A nanobody against a ketosteroid isomerase-like protein from Actinomycetes

The binder covered a patch of helix, strand and loop on a ketosteroid isomerase-like protein from Actinomycetes, a surface that mixed hydrophobic side chains with polar and charged ones. Every structure and every statement about binding here came from computation rather than measurement.

Target sequence: MDAPTAIRKICDAWIAGDNSRIAELFAEDGIFVDPLHERTLTGPADILTTNQPGVDALTEVTIELHHLLGTGDLALAEGRMSAKIVANGALMDFEFAMVAETRDGLISRLTEYFDTAPLH

Starting nanobody sequence: QVQLVESGGGLVQAGGSLRLSCTASGRTSSIDVVAWFRQAPGKEREFLATVLWSGGSTYYMDSVKGRFTISRDKGKNTVYLQMDSLKPEDTAVYYCTAVDFRNPSLAYWGQGTQVTVSS

Numbering ran sequentially along each chain, without an antibody scheme. At the start, the nanobody's CDR3 loop reached from the target's helical stretch around P53 to its W14, F32 and F114. CDR2 lay against target V86 and N88, and framework residues also met the helical stretch. All substitutions were in the binder, and each candidate was built on and compared with the working design, the best one up to that point.

When F101H, P104S and L106F were modeled together, the complex was greatly destabilized. All three lay in CDR3, where F101 had rested on target A57, L58, I85 and M92, P104 on W14, L58, F94 and F114, and L106 on F32, D34, R39 and L41. Putting polar residues into two largely hydrophobic sites may have been costly, but no reliable pose emerged to show it.

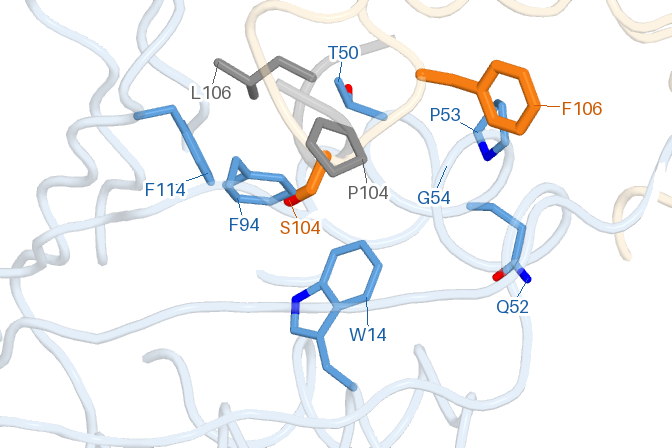
L106F and P104S laid onto the earlier pose near target W14, P53, F94 and F114, with old side chains gray, new ones orange and target residues blue. Dashes in these pictures mark polar contacts in a single prediction; a bond that most other predictions lack is treated as absent in the text.

Swapping in S29F, F101L and P104F gave a far weaker predicted binder, without a dependable pose. S29 in CDR1 had made no lasting contact. Proline 104 had now been replaced in two poor candidates, suggesting that its compact ring and backbone rigidity suited the site beside target W14, although it was never changed alone.

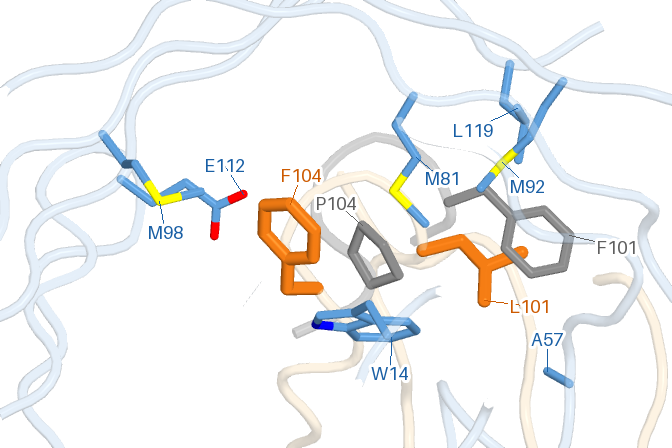
P104F and F101L with target W14, A57, M92 and M98.

The affinity of the L52T, V99I and N103A variant probably stayed level with the working design. T52 in CDR2 still touched target N88, and I99 in CDR3 still lay on P53 and G54. A103 rested against target H37, giving up the asparagine's hydrogen bonds to D34 and H37 and its contact with F114. Those bonds appeared dispensable, perhaps because they only replaced bonds to water.

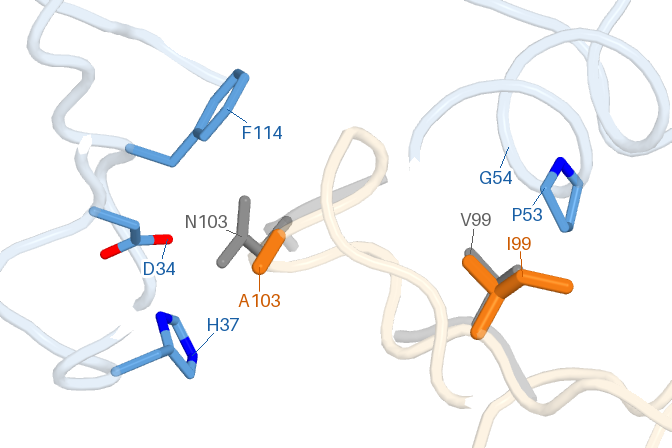
N103A and V99I with target D34, H37, P53, G54 and F114.

Once T97V and D100K were in the sequence, predicted affinity was much lower, and the binder could not be placed with confidence. T97, at the base of CDR3, had touched target P53, while D100 had no regular partner. Losing a hydroxyl or reversing a charge could have disturbed the loop, but the contacts did not explain the drop.

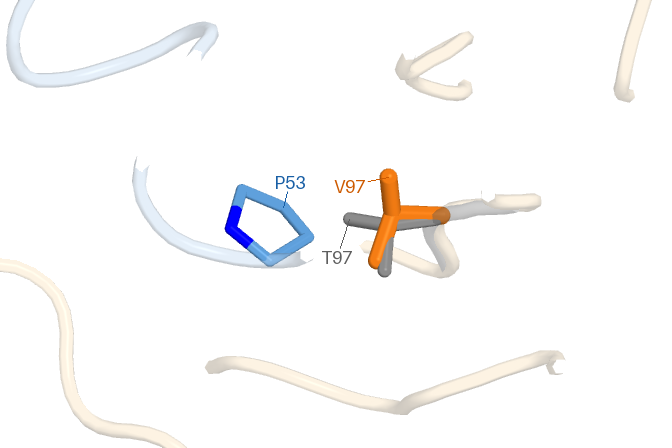
T97V laid onto the earlier pose beside target P53.

Modeling T58Q, Y59R and Y108F destabilized the complex. In CDR2, Q58 only grazed target A87 and R59 stayed on V86, like the residues they replaced. F108 in CDR3 kept target R39 and added H37. Elsewhere, binder D100 gained a hydrogen bond to H37, while R102 lost target L119 and L106 lost its packing on R39. No single cause stood out.

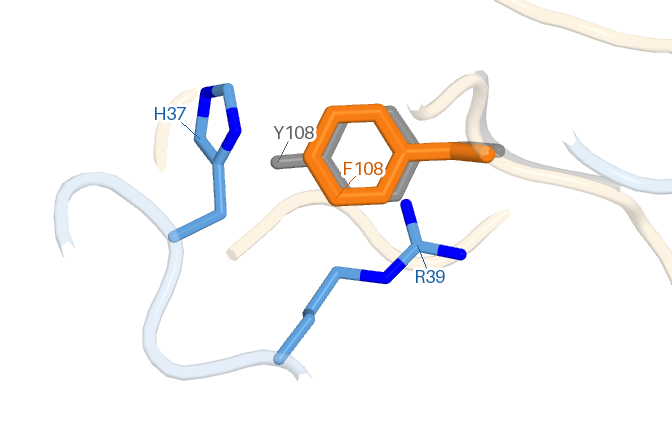
Y108F with target H37 and R39.

With Y59W and L106G swapped in, the binder was predicted to be weaker. W59 still lay on target V86. G106 kept the backbone hydrogen bond to target R39 but lost all the leucine's packing on F32, D34, R39 and L41, and neighboring A107 lost its backbone bond to target T50. The likely lesson was that position 106 needed a side chain to fill this site.

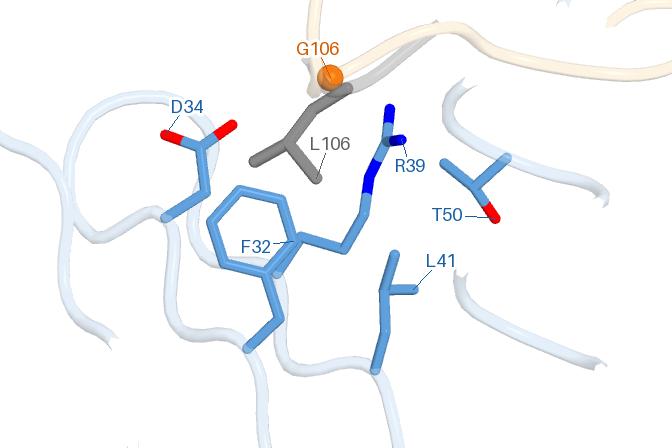
L106G with target F32, D34, R39, L41 and T50.

The V33G, V99I and N103G variant's affinity probably sank far below the working design, and its pose was uncertain. V33 in CDR1 had only brushed target A57. Since V99I and the loss of the asparagine at 103 had been tolerated earlier, suspicion fell on the glycines, which could have loosened the loops.

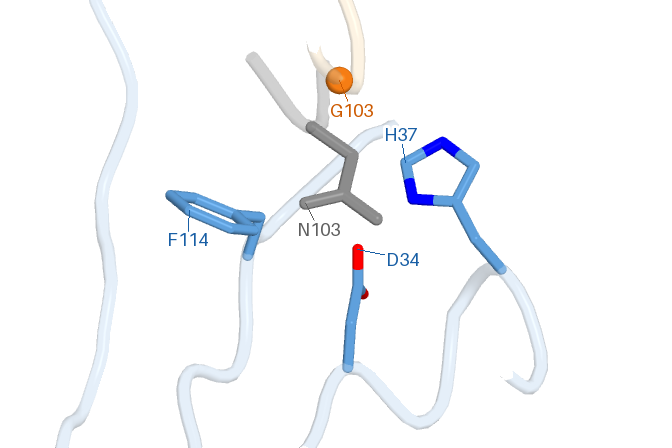
N103G with target D34, H37 and F114.

Once V34M and R102T were introduced, computed affinity was higher. Binder position 34 in CDR1 had no persistent target contact before or after. R102 had stretched to target T116, L119 and H120, hydrogen bonding to the last; T102 kept T116 and bonded to H37 instead. A short side chain may have cost less to immobilize, though methionine could also have helped from within the fold. Both substitutions entered the working design.

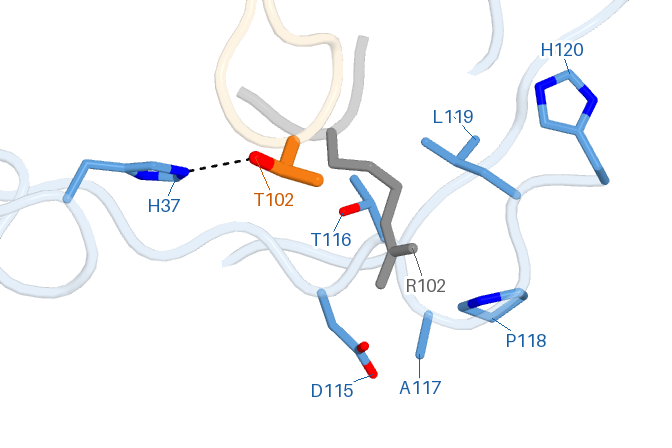
R102T with target H37, T116, L119 and H120.

When L52F and T97V were modeled, the complex was strongly destabilized and no trustworthy pose remained. L52 had lain against target N88, where a phenyl ring may have been too bulky. T97V had also appeared in an earlier large loss, hinting that the threonine beside target P53 mattered, but the two effects could not be separated.

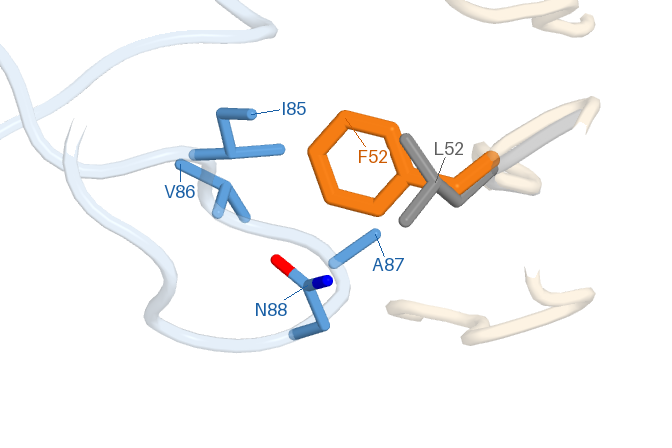
L52F laid onto the earlier pose near target I85, V86, A87 and N88.

Swapping in S57Y, F101Y and A107Q left a much weaker predicted binder in a different pose. Binder residue 57 moved from target A87 and N88 to F94, and residue 101 left its hydrophobic patch for H37. Residue 107 abandoned P53 and its backbone bonds to target R39 and T50, ending up at A87. Each new side chain was larger, so the original arrangement may have lacked room.

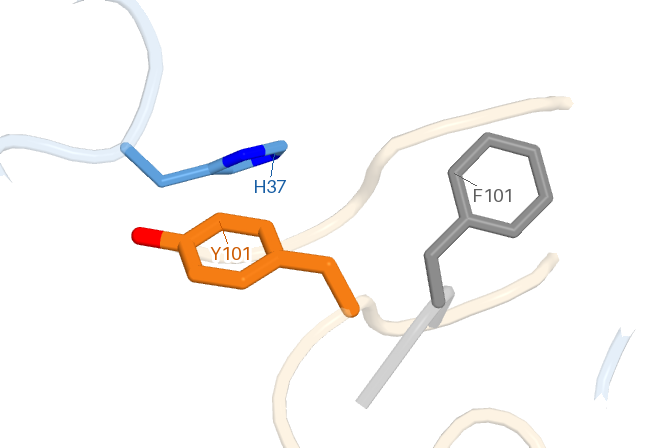
F101Y beside target H37, with the old binder laid onto the new pose.

The affinity of the S57I and S105F variant probably fell well below the working design. I57 kept target N88 but lost A87. S105 in CDR3 had touched target F32 and hydrogen bonded to E112 and the N51 backbone. F105 traded all this for packing on W14, N51, V55 and F114, while binder P104 lost W14. The ring seemed to crowd a site better suited to a small polar residue.

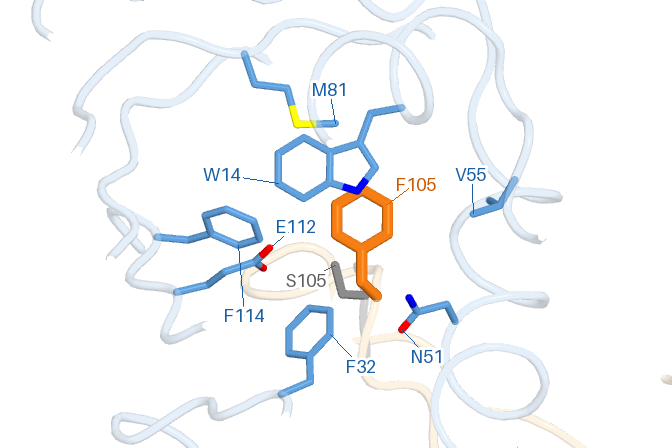
S105F with target W14, F32, N51, V55, E112 and F114.

With Y59F and T102H in the sequence, predicted affinity was essentially unchanged. F59 lay on target V86 as tyrosine had, suggesting the hydroxyl added little. H102 kept target T116 and exchanged the hydrogen bond to H37 for one to H120, so this position seemed able to use either partner.

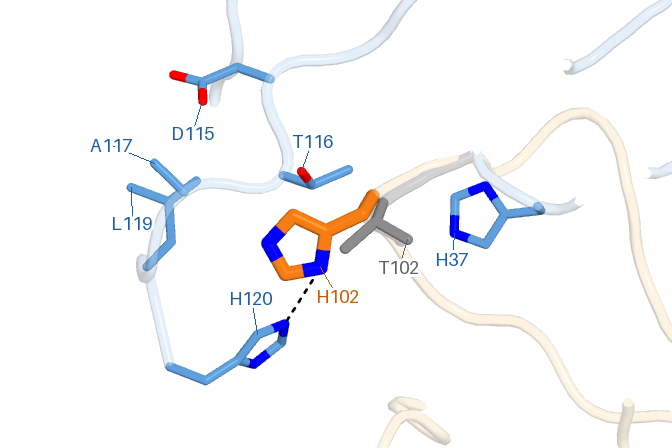
T102H with target H37, T116 and H120.

Modeling V33D, Y59I and S105I sharply destabilized the complex, leaving no credible pose. The substitutions put a charge near target A57, removed the ring on V86 and took away the hydroxyl facing E112. The result agreed with a need for serine at 105, without singling it out.

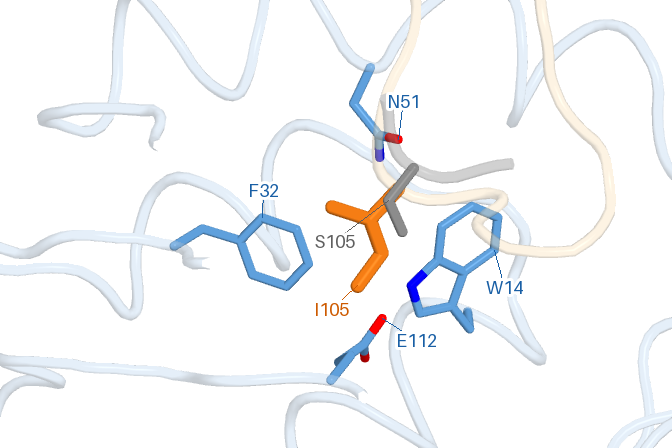
S105I with target W14, F32, N51 and E112.

After T58Y and N103A were swapped in, the candidate was predicted to bind much like the working design. Y58 merely skimmed target A87, as threonine had. A103 touched target H37 in place of D34 and F114, and binder P104 lost W14 and L58. Again, the asparagine's hydrogen bond to D34 looked optional.

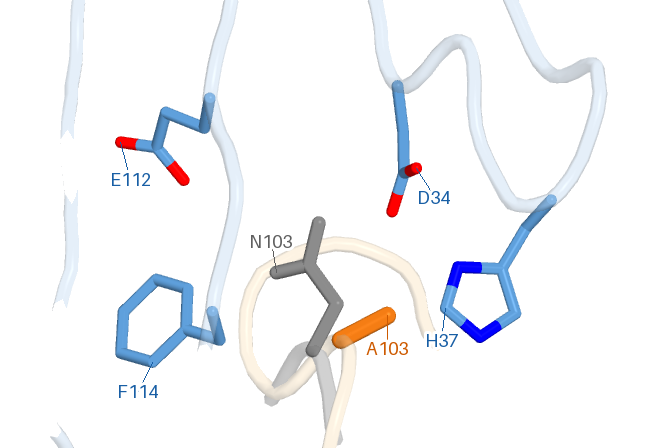
N103A with target D34, H37, E112 and F114.

The G55D, F101L and N103V variant's affinity probably rose above the working design. In CDR2, D55 formed a hydrogen bond to target N88 where glycine had made no steady contact. L101 kept target L58, I85 and M92 while releasing A57, and V103 exchanged the bond to D34 for packing on H37 and F114. Binder P104 regained target F94, and T102 lost its bond to H37. The new polar anchor and hydrophobic fit could both have helped, and all three substitutions were kept. F101L was evidently acceptable here, pointing its earlier loss toward S29F or P104F.

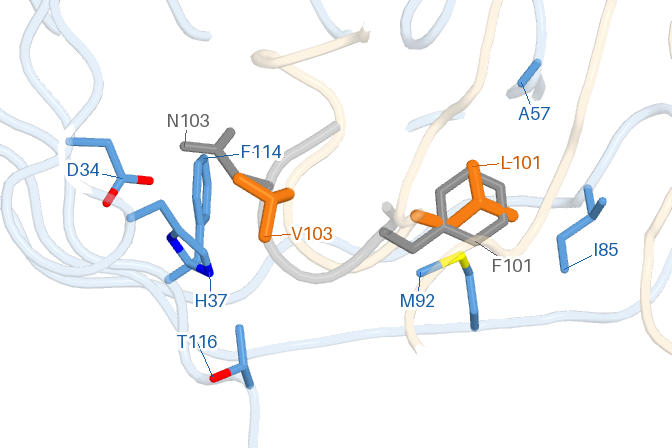
F101L and N103V with target D34, H37, I85, M92 and F114.

Once Y59R, V103A and L106F were added, predicted affinity was higher. R59 stayed on target V86, and A103 withdrew from F114, only brushing D34 and H37. F106 kept all the leucine's contacts and added target V33, plausibly filling the site more completely. Binder D100 gained a hydrogen bond to target H37, and binder T50 reached A87, though a few other contacts disappeared. All three substitutions were carried forward. Y59R and L106F had each appeared in losing candidates, showing how poorly a combined result judged its members.

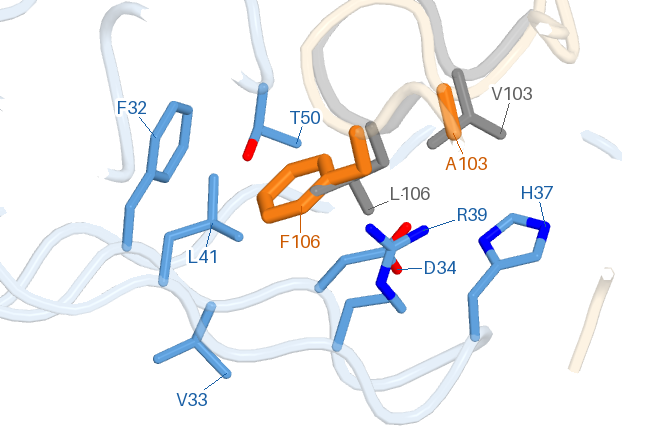
L106F and V103A with target F32, V33, D34, H37, R39 and L41.

When S57G, T58I and D100K were modeled, the complex was heavily destabilized and had no well-defined pose. S57 had touched target N88, and T58 had grazed A87. Lysine removed the carboxylate that now bonded to target H37, but D100K had also accompanied a large loss before that bond existed, so charge or loop shape may have mattered too.

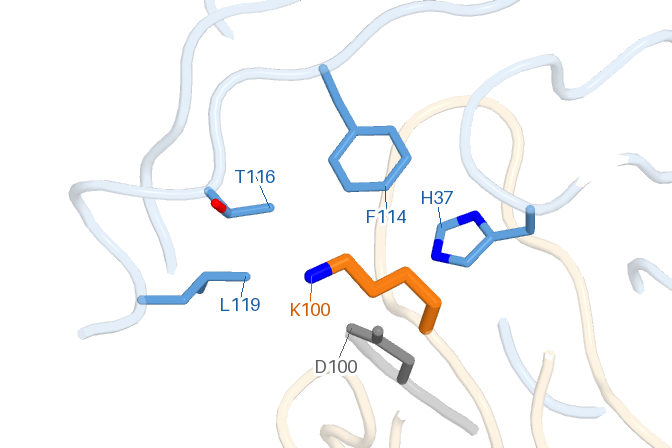
D100K with target H37, F114, T116 and L119.

The best design overall carried V34M, G55D, Y59R, F101L, R102T, N103A and L106F. It was predicted to bind far better than the starting nanobody, with a confidently modeled interface.

Final sequence: QVQLVESGGGLVQAGGSLRLSCTASGRTSSIDVMAWFRQAPGKEREFLATVLWSDGSTRYMDSVKGRFTISRDKGKNTVYLQMDSLKPEDTAVYYCTAVDLTAPSFAYWGQGTQVTVSS

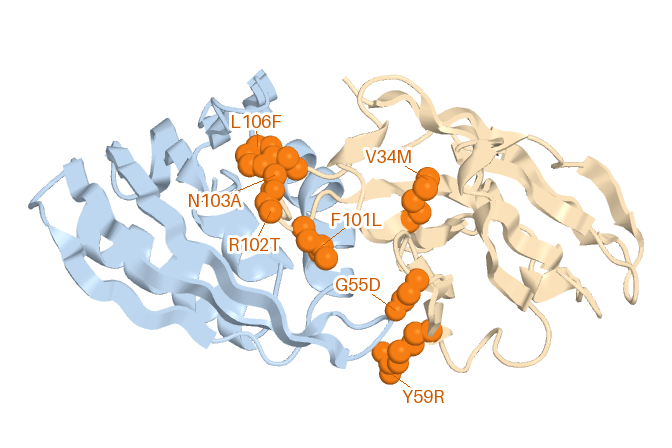
The whole final complex, with the target pale blue, the binder pale orange and side chains that differ from the start as orange spheres.

The predictions favored an interface carried mainly by CDR3, with the caveat that no substitution was tested alone. They favored leucine or phenylalanine at 101 against target L58, I85 and M92, proline at 104 against W14 and F114, and a substantial hydrophobic residue at 106, phenylalanine in the best design, across F32, V33, D34, R39 and L41. Small residues suited 105 and 107, where serine touched target F32 and alanine made backbone bonds to target R39 and T50. Binder T97, V99 and framework F37 and W109 enclosed target P53.

Around this core, the models favored aspartate at 100 for target H37 and at 55 for N88, threonine or histidine at 102, and alanine or valine at 103. Position 59 accepted arginine or an aromatic ring on target V86. The predictions argued against replacing P104, enlarging 105 or 107, putting glycine at 103 or 106, placing a polar group at 101, and using valine at 97 or lysine at 100. Changes at binder V33 and S57, and phenylalanine at 52, also appeared only in candidates predicted to bind far more weakly.